The target was a mobilization protein from Aeromonas.

Target sequence: MYKNNNNPSRIERLEKEKAELAGKIALLKNQEKESKNKADLRKKILIGSMVVGLMLKNETLKDQITARLDKFLTKNIDRKLFDLPLTNKERQEDKNSF

Starting antibody Fv (each chain numbered sequentially, with H: for heavy, L: for light and no prefix for target residues): VH: QVQLQESGPGLVKPSETLSLTCTVSGFSDILAFYHWVRQAPGKGLEWLGVINLLGDTVYNTPFTSRLTISVDTSKNQFSLKLSSVTAADTAVYYCARITLTGRSHWGQGTLVTVSS VL: EIVLTQSPDFQSVTPKEKVTITCRASQSVGNNLHWYQQKPDQSPKLLIKHANQLESGIPSRFSGSGSGTDFTLTINSLEAEDAATYYCQQGKEMPLTFGQGTKLEIK

Modelled complex:
Amino acid sequence: MYKNNNNPSRIERLEKEKAELAGKIALLKNQEKESKNKADLRKKILIGSMVVGLMLKNETLKDQITARLDKFLTKNIDRKLFDLPLTNKERQEDKNSF
Amino acid sequence: QVQLQESGPGLVKPSETLSLTCTVSGFSDILAFYHWVRQAPGKGLEWLGVINLLGDTVYNTPFTSRLTISVDTSKNQFSLKLSSVTAADTAVYYCARITLTGRSHWGQGTLVTVSS
Amino acid sequence: EIVLTQSPDFQSVTPKEKVTITCRASQSVGNNLHWYQQKPDQSPKLLIKHANQLESGIPSRFSGSGSGTDFTLTINSLEAEDAATYYCQQGKEMPLTFGQGTKLEIK
């Protein structure tokens, strides 16, 4: 294969600048992703706090939400957080997933 | 195991403020509801109000002007203050915790007598 | 507010007999009706939640039935330790309310 080592200055400099810009772009994209993730988490927390307050005032709503959680939550670590009966579904999944 | 204990003065003078504290072991469940209930001697149970760990409250209608329920999560406590008491406020005061799934835990109760 | 009326106010019952206590709500509470037992000088103890769900650790001789406005607590074979006052309590809407109580004595 032919190669040319005699004039590395401009091409090598531009390739270095390209690599540096790619690094800056990747950093900025990661920062945007983290900011979006934090905002999404805060939205979840605010919705949860609002619902907790509603459940205090309305036992029927509390029972409806509890019933939906009972269907929604399949992992026993999550079910324990809500004082729900543990299930064999998680145990079966643990055996199959390795 | 959750345990609840009421504490406070057993004797309060008329027109003064009745103040009680409930100390709760395991005071970390944001989904639990913390109630005050009272029982005049020889009478039935009367619900006073409820608070959650976020500080949201609901009070029974006759008490909305005199009753304050508050929570201090750093001390594992929630409290009751009833202002302008009369002999009609003489009762055993209970604190109680009700979980999201309806489990019920009660303190032993504390008698508060309103007398000169 | 929802008024709960229990019947009877007082009952003297022979051991091993079946006991029935009723609770009538002034308006529908769906299944948001709970039963408490209170023995002398003790705090209330939850027996039945949501009309018919037996609380953990409560003997199977206790049962509940009903929905809407008419509810029943049943003790199938009364034991001496069941001498207590029984209260229904609704959770459908605030303010939460209790029935006036039913006192059971053993003869």

All structures and changes in binding described here were computed, and none was checked by experiment.

The first variant, H:Leu100Glu, had a far lower predicted affinity than the starting design. In CDR-H3, the leucine had rested against the target's Met55, Lys62 and Thr66. The glutamate version could not be placed reliably, but a charge probably suited this partly nonpolar patch poorly. The starting design remained the template, the best design so far and the base for new mutations.

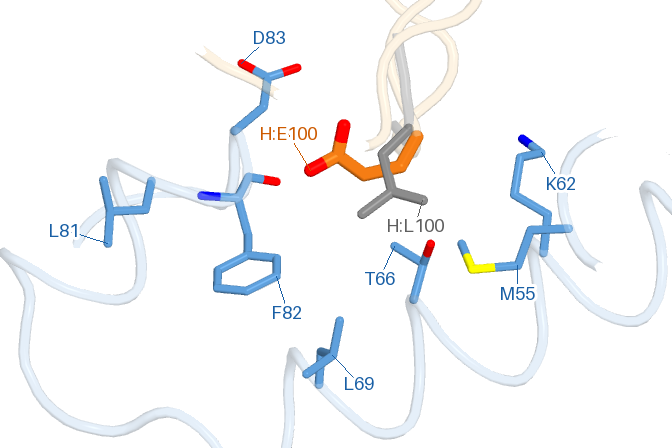
H:Leu100Glu near target Met55, Lys62 and Thr66, with the old side chain gray, the new one orange and target residues blue. Throughout, dashed lines are the polar contacts of just the one model drawn; the discussion ignores those that don't recur across predictions.

H:Val58Trp, in CDR-H2, came out far behind the template in the prediction. Valine had made a compact contact with Lys57 on a target helix. With tryptophan there was no trustworthy model of the complex, perhaps because the large ring had too little room.

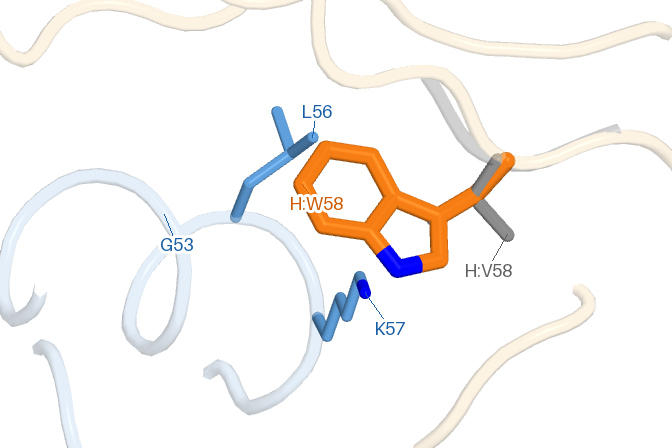
H:Val58Trp overlaid on the template's pose, near target Gly53, Leu56 and Lys57.

With H:Asp56Met + L:Asn32Tyr, predicted affinity was lower. In CDR-H2, methionine settled against Gly53, which aspartate had only grazed. In CDR-L1, tyrosine exchanged asparagine's hydrogen bond to Thr60 for one to Asp63 and lay across Glu59, Thr60 and Asp63. However, H:Arg103 and L:His50 lost their packing against Asp83 and Asp63, respectively, which may have outweighed the gains.

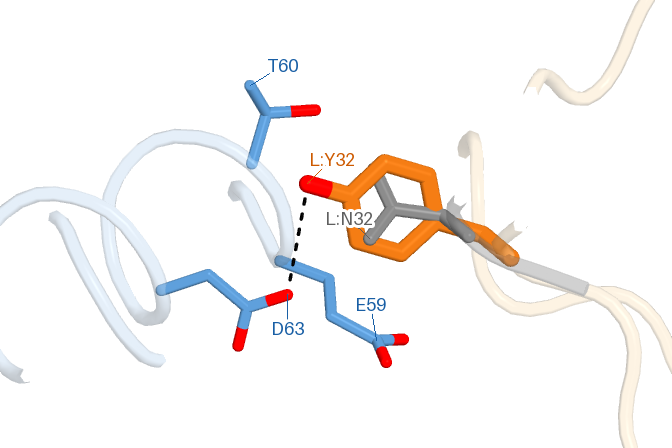
L:Asn32Tyr beside target Glu59, Thr60 and Asp63.

L:Gly91Thr came out ahead in the prediction and became the template. This CDR-L3 glycine had hardly reached Glu59, whereas threonine, with a hydroxyl suited to a carboxylate, hydrogen-bonded to it. Nearby, L:Asn32 gained packing against Glu59 and L:Lys92 a hydrogen bond to Thr60. These apparently more than repaid the contacts lost between L:His50 and Asp63 and between H:Leu100 and Met55.

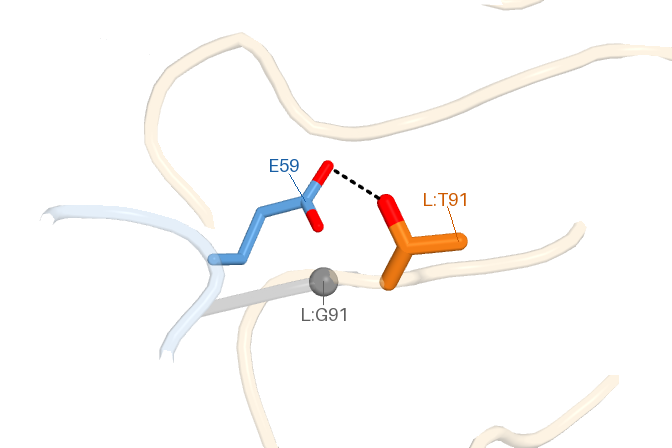
L:Gly91Thr beside target Glu59.

For H:Asn52Trp + H:Thr101Lys, predicted affinity was far lower than the new template's. The CDR-H2 asparagine had sat lightly against Val52, Gly53 and Leu56, while the CDR-H3 threonine had touched and hydrogen-bonded to Asp83 in a target loop. No dependable structure emerged. Tryptophan may have crowded the helix, or lysine may have been too long despite its complementary charge.

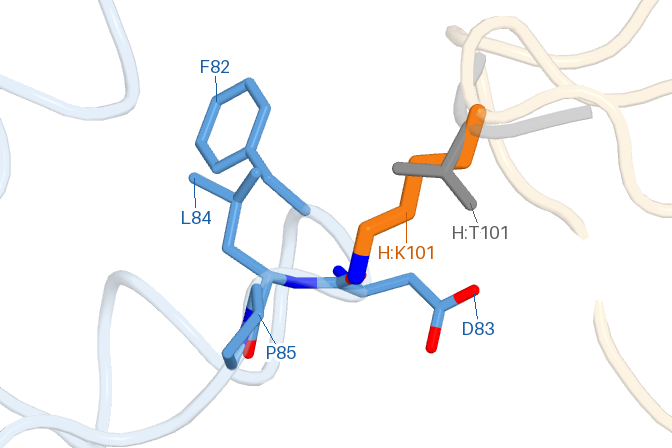
H:Thr101Lys overlaid on the template's pose, near target Phe82, Asp83 and Leu84.

The prediction put L:Asn32Trp + L:Lys92Tyr far behind. The original residues had supplied packing against Glu59 and a hydrogen bond to Thr60, respectively. How their replacements sat was uncertain, but a pair of aromatic rings was plausibly too bulky for this polar stretch.

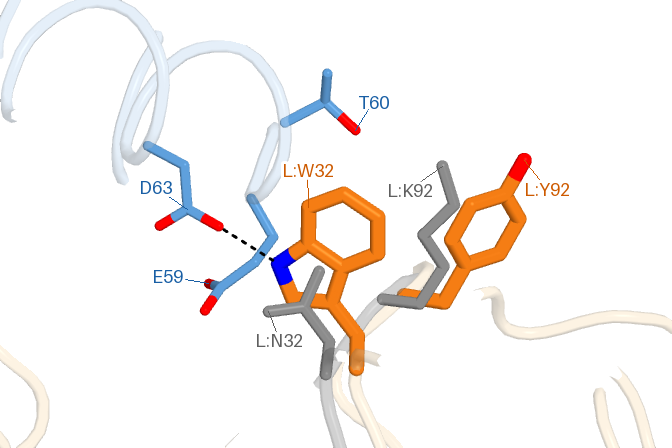
L:Asn32Trp + L:Lys92Tyr near target Glu59, Thr60 and Asp63.

H:Asn52Trp + H:Asp56Val gave a much lower predicted affinity. Both original CDR-H2 residues had skimmed the helix around Gly53 and Leu56, and the variant found no convincing binding position. Tryptophan at H:52 had now appeared in two large setbacks, making its bulk a reasonable suspect, although it was never tested alone.

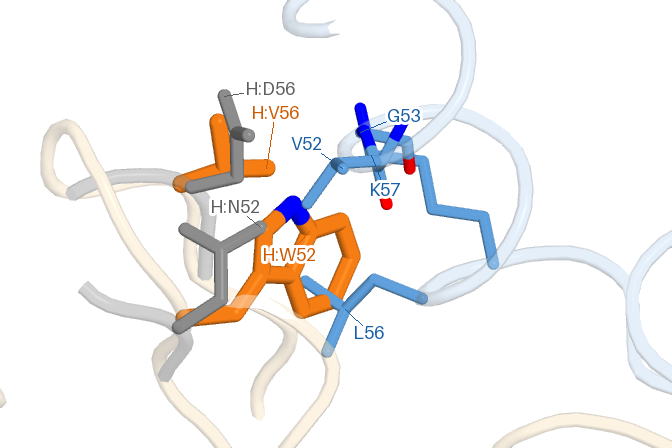
H:Asn52Trp + H:Asp56Val overlaid on the template's pose, near target Val52, Gly53 and Leu56.

H:Leu100Trp + H:Arg103Tyr, both in CDR-H3, came out behind in the prediction. Tryptophan kept leucine's contacts with Lys62 and Thr66, reached Met55, Leu69 and Phe82, and added hydrogen bonding. Tyrosine, though, gave up arginine's salt bridge to Asp83 and found no lasting partner. The hydrogen bonds from H:Thr101 to Asp83 and L:Thr91 to Glu59 also disappeared. Extra packing seemingly could not replace these polar anchors.

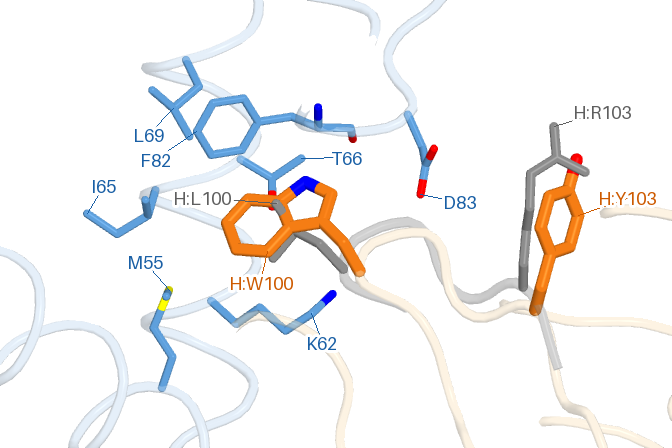
H:Leu100Trp + H:Arg103Tyr among target Met55, Lys62, Thr66, Leu69, Phe82 and Asp83.

Predicted affinity was higher with H:Asp29Tyr + L:Lys92Arg, and both mutations joined the template. In CDR-H1, tyrosine just brushed Leu81, where aspartate had made no consistent contact. Arginine lost lysine's hydrogen bond to Thr60 and only grazed it and Glu59. The benefit may have been indirect: H:Ile30 now met Asp83, while H:Leu31 packed against Val52 and formed a backbone-to-backbone hydrogen bond with Leu81.

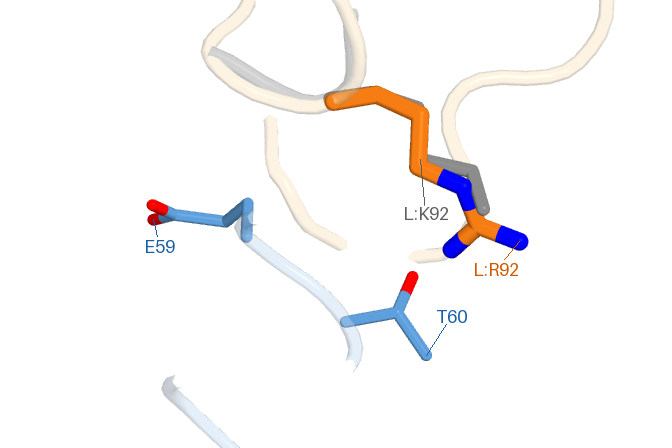
L:Lys92Arg near target Glu59 and Thr60.

H:Ile30Thr + L:Leu96Arg came out ahead in the prediction and was carried forward. In CDR-H1, threonine kept isoleucine's contact with Asp83, added Leu81 and hydrogen-bonded to the Lys80 backbone. In CDR-L3, arginine formed a salt bridge with Glu59, where leucine had lacked a regular partner. Either could explain the gain, which came despite lost heavy-chain contacts with Leu56, Lys62 and Thr66.

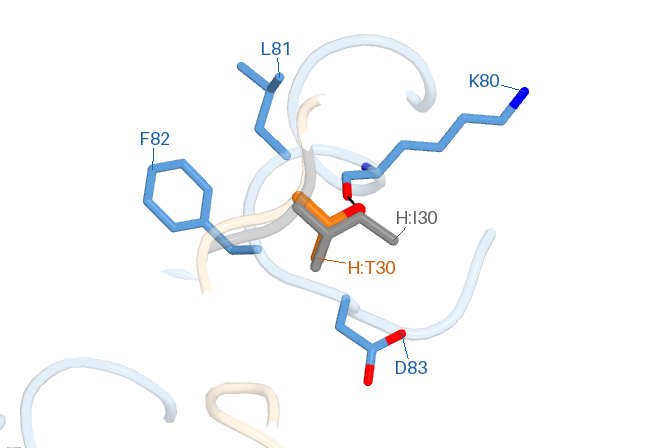
H:Ile30Thr beside target Lys80, Leu81, Phe82 and Asp83.

H:Leu54Phe + H:Leu100Ile left predicted affinity about the same, so the template stayed. In CDR-H2, phenylalanine covered Ser49 and Val52 as leucine had. Isoleucine retained Met55, Lys62 and Phe82 and added Thr66. Both sites appeared to tolerate another hydrophobic shape.

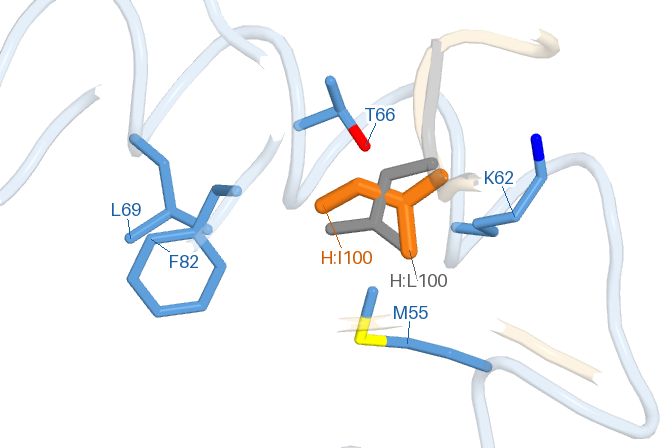
H:Leu100Ile among target Met55, Lys62, Thr66 and Phe82.

L:His50Arg + L:Arg96Asn finished level with the template in the prediction and was not kept. In CDR-L2, arginine turned histidine's hydrogen bond to Asp63 into a salt bridge, while asparagine at L:96 surrendered the bridge to Glu59. The gain and loss may have cancelled.

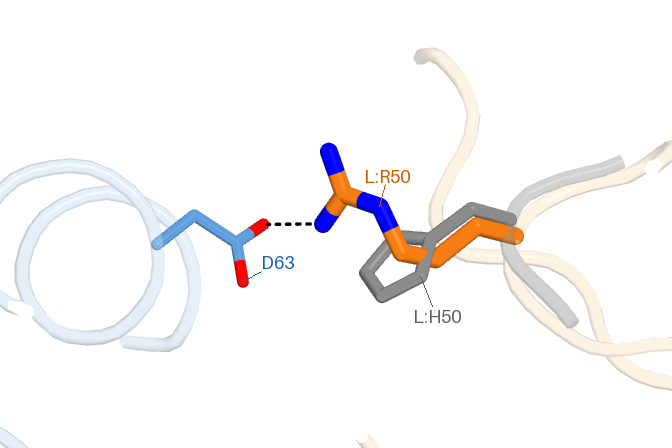
L:His50Arg beside target Asp63.

With H:Asp56Glu + L:Asn32Leu, predicted affinity hardly moved. Glutamate, like aspartate, stayed at the fringe near Gly53 and Leu56. Leucine preserved asparagine's packing against Glu59 but lost its hydrogen bond to Asp63, suggesting that this bond was dispensable or offset by shifts in packing elsewhere.

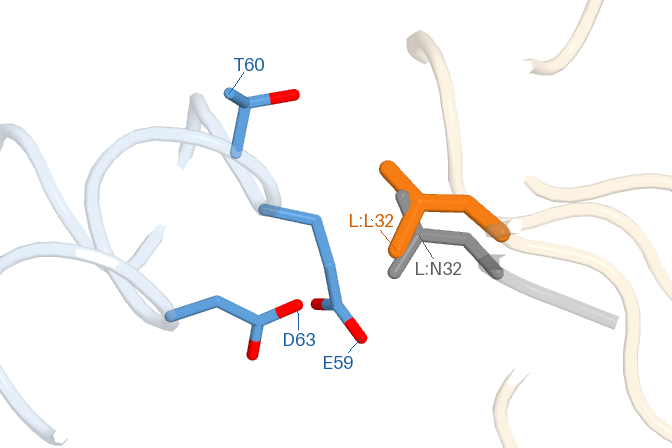
L:Asn32Leu near target Glu59, Thr60 and Asp63.

H:Leu100Pro roughly tied with the template in the prediction. Proline kept the backbone hydrogen bond to Lys62 and the contact with Phe82, trading packing against Met55 and Lys62 for Thr66. H:Phe33 picked up Lys62, possibly helping a smaller nonpolar residue suffice.

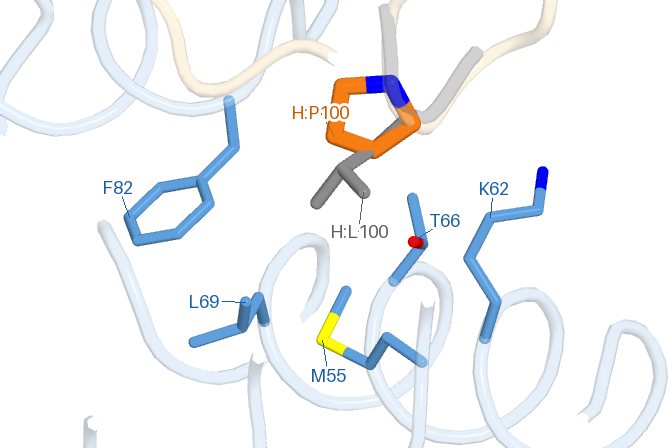
H:Leu100Pro among target Met55, Lys62, Thr66 and Phe82.

H:Thr101Val + L:Asn32Asp made little difference to predicted affinity. Valine leaned on Asp83 without threonine's hydrogen bonds, and aspartate replaced asparagine's contacts with a negative charge close to Glu59 and Asp63. Both looked unfavorable, so the contacts did not explain the result.

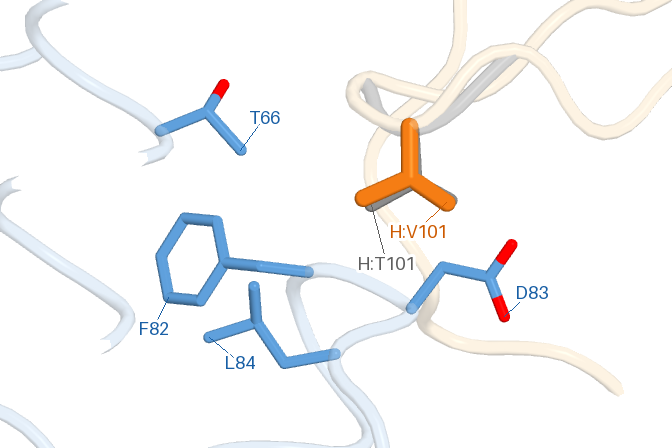
H:Thr101Val near target Thr66, Phe82, Asp83 and Leu84.

For H:Val50Leu + H:Thr57Arg, both in CDR-H2, the prediction was essentially unchanged and the template stood. Leucine met Leu56 just as valine had, and arginine, like threonine, scarcely reached Leu56 and Lys57. Added packing by the neighboring H:Asp56 and H:Val58 brought no evident benefit.

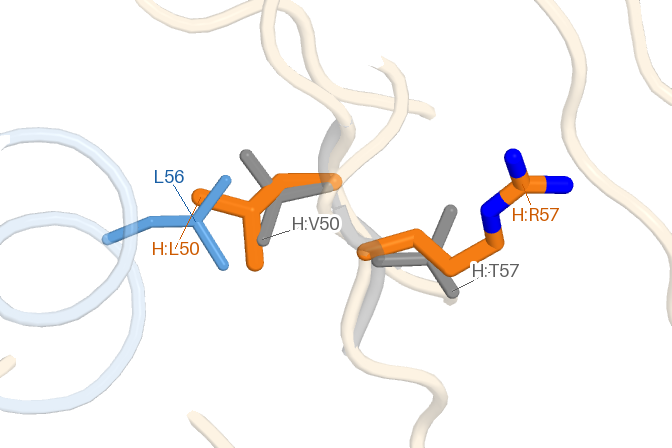
H:Val50Leu + H:Thr57Arg beside target Leu56.

The best design overall combined H:Asp29Tyr + H:Ile30Thr + L:Gly91Thr + L:Lys92Arg + L:Leu96Arg. It came out far ahead of the start in the prediction, with moderate confidence in its modelled interface.

Final sequences: VH: QVQLQESGPGLVKPSETLSLTCTVSGFSYTLAFYHWVRQAPGKGLEWLGVINLLGDTVYNTPFTSRLTISVDTSKNQFSLKLSSVTAADTAVYYCARITLTGRSHWGQGTLVTVSS VL: EIVLTQSPDFQSVTPKEKVTITCRASQSVGNNLHWYQQKPDQSPKLLIKHANQLESGIPSRFSGSGSGTDFTLTINSLEAEDAATYYCQQTREMPRTFGQGTKLEIK

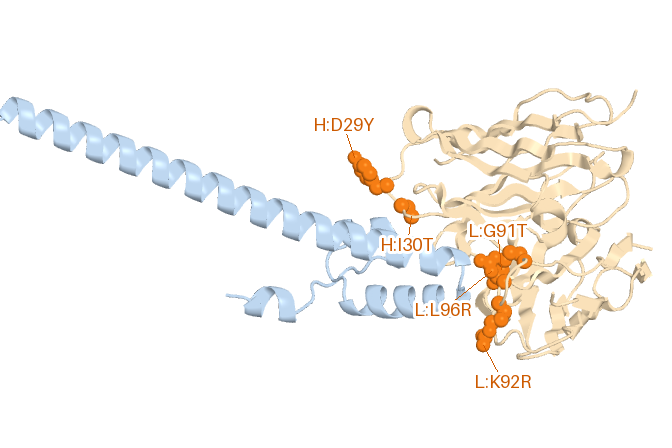
The final complex, with the target pale blue, the binder pale orange and side chains that differ from the start as orange spheres.

The predictions favored a binder with polar partners for the target's acidic residues. Glu59 suited a small hydrogen-bonding side chain, L:Thr91, the only improvement isolated by a single mutation, and formed a salt bridge with L:Arg96. Asp83 was held by H:Thr99, H:Thr101 and the positively charged H:Arg103, while L:Asn32 and L:His50 hydrogen-bonded to Asp63. Hydrogen bonds from H:Thr30 and H:Leu31 to the backbone of Lys80 and Leu81 also accompanied predicted gains.

For the nonpolar surface of Val52, Met55, Leu56 and Phe82, the predictions favored keeping hydrophobic side chains at H:31, H:33, H:50, H:54 and H:100, with a compact valine at H:58 against Lys57. The clearest things to avoid were glutamate at H:100 and tryptophan at H:58. Paired mutations also cast suspicion on tryptophan at H:52, aromatic rings at L:32, and extra packing bought at the cost of the Asp83 salt bridge.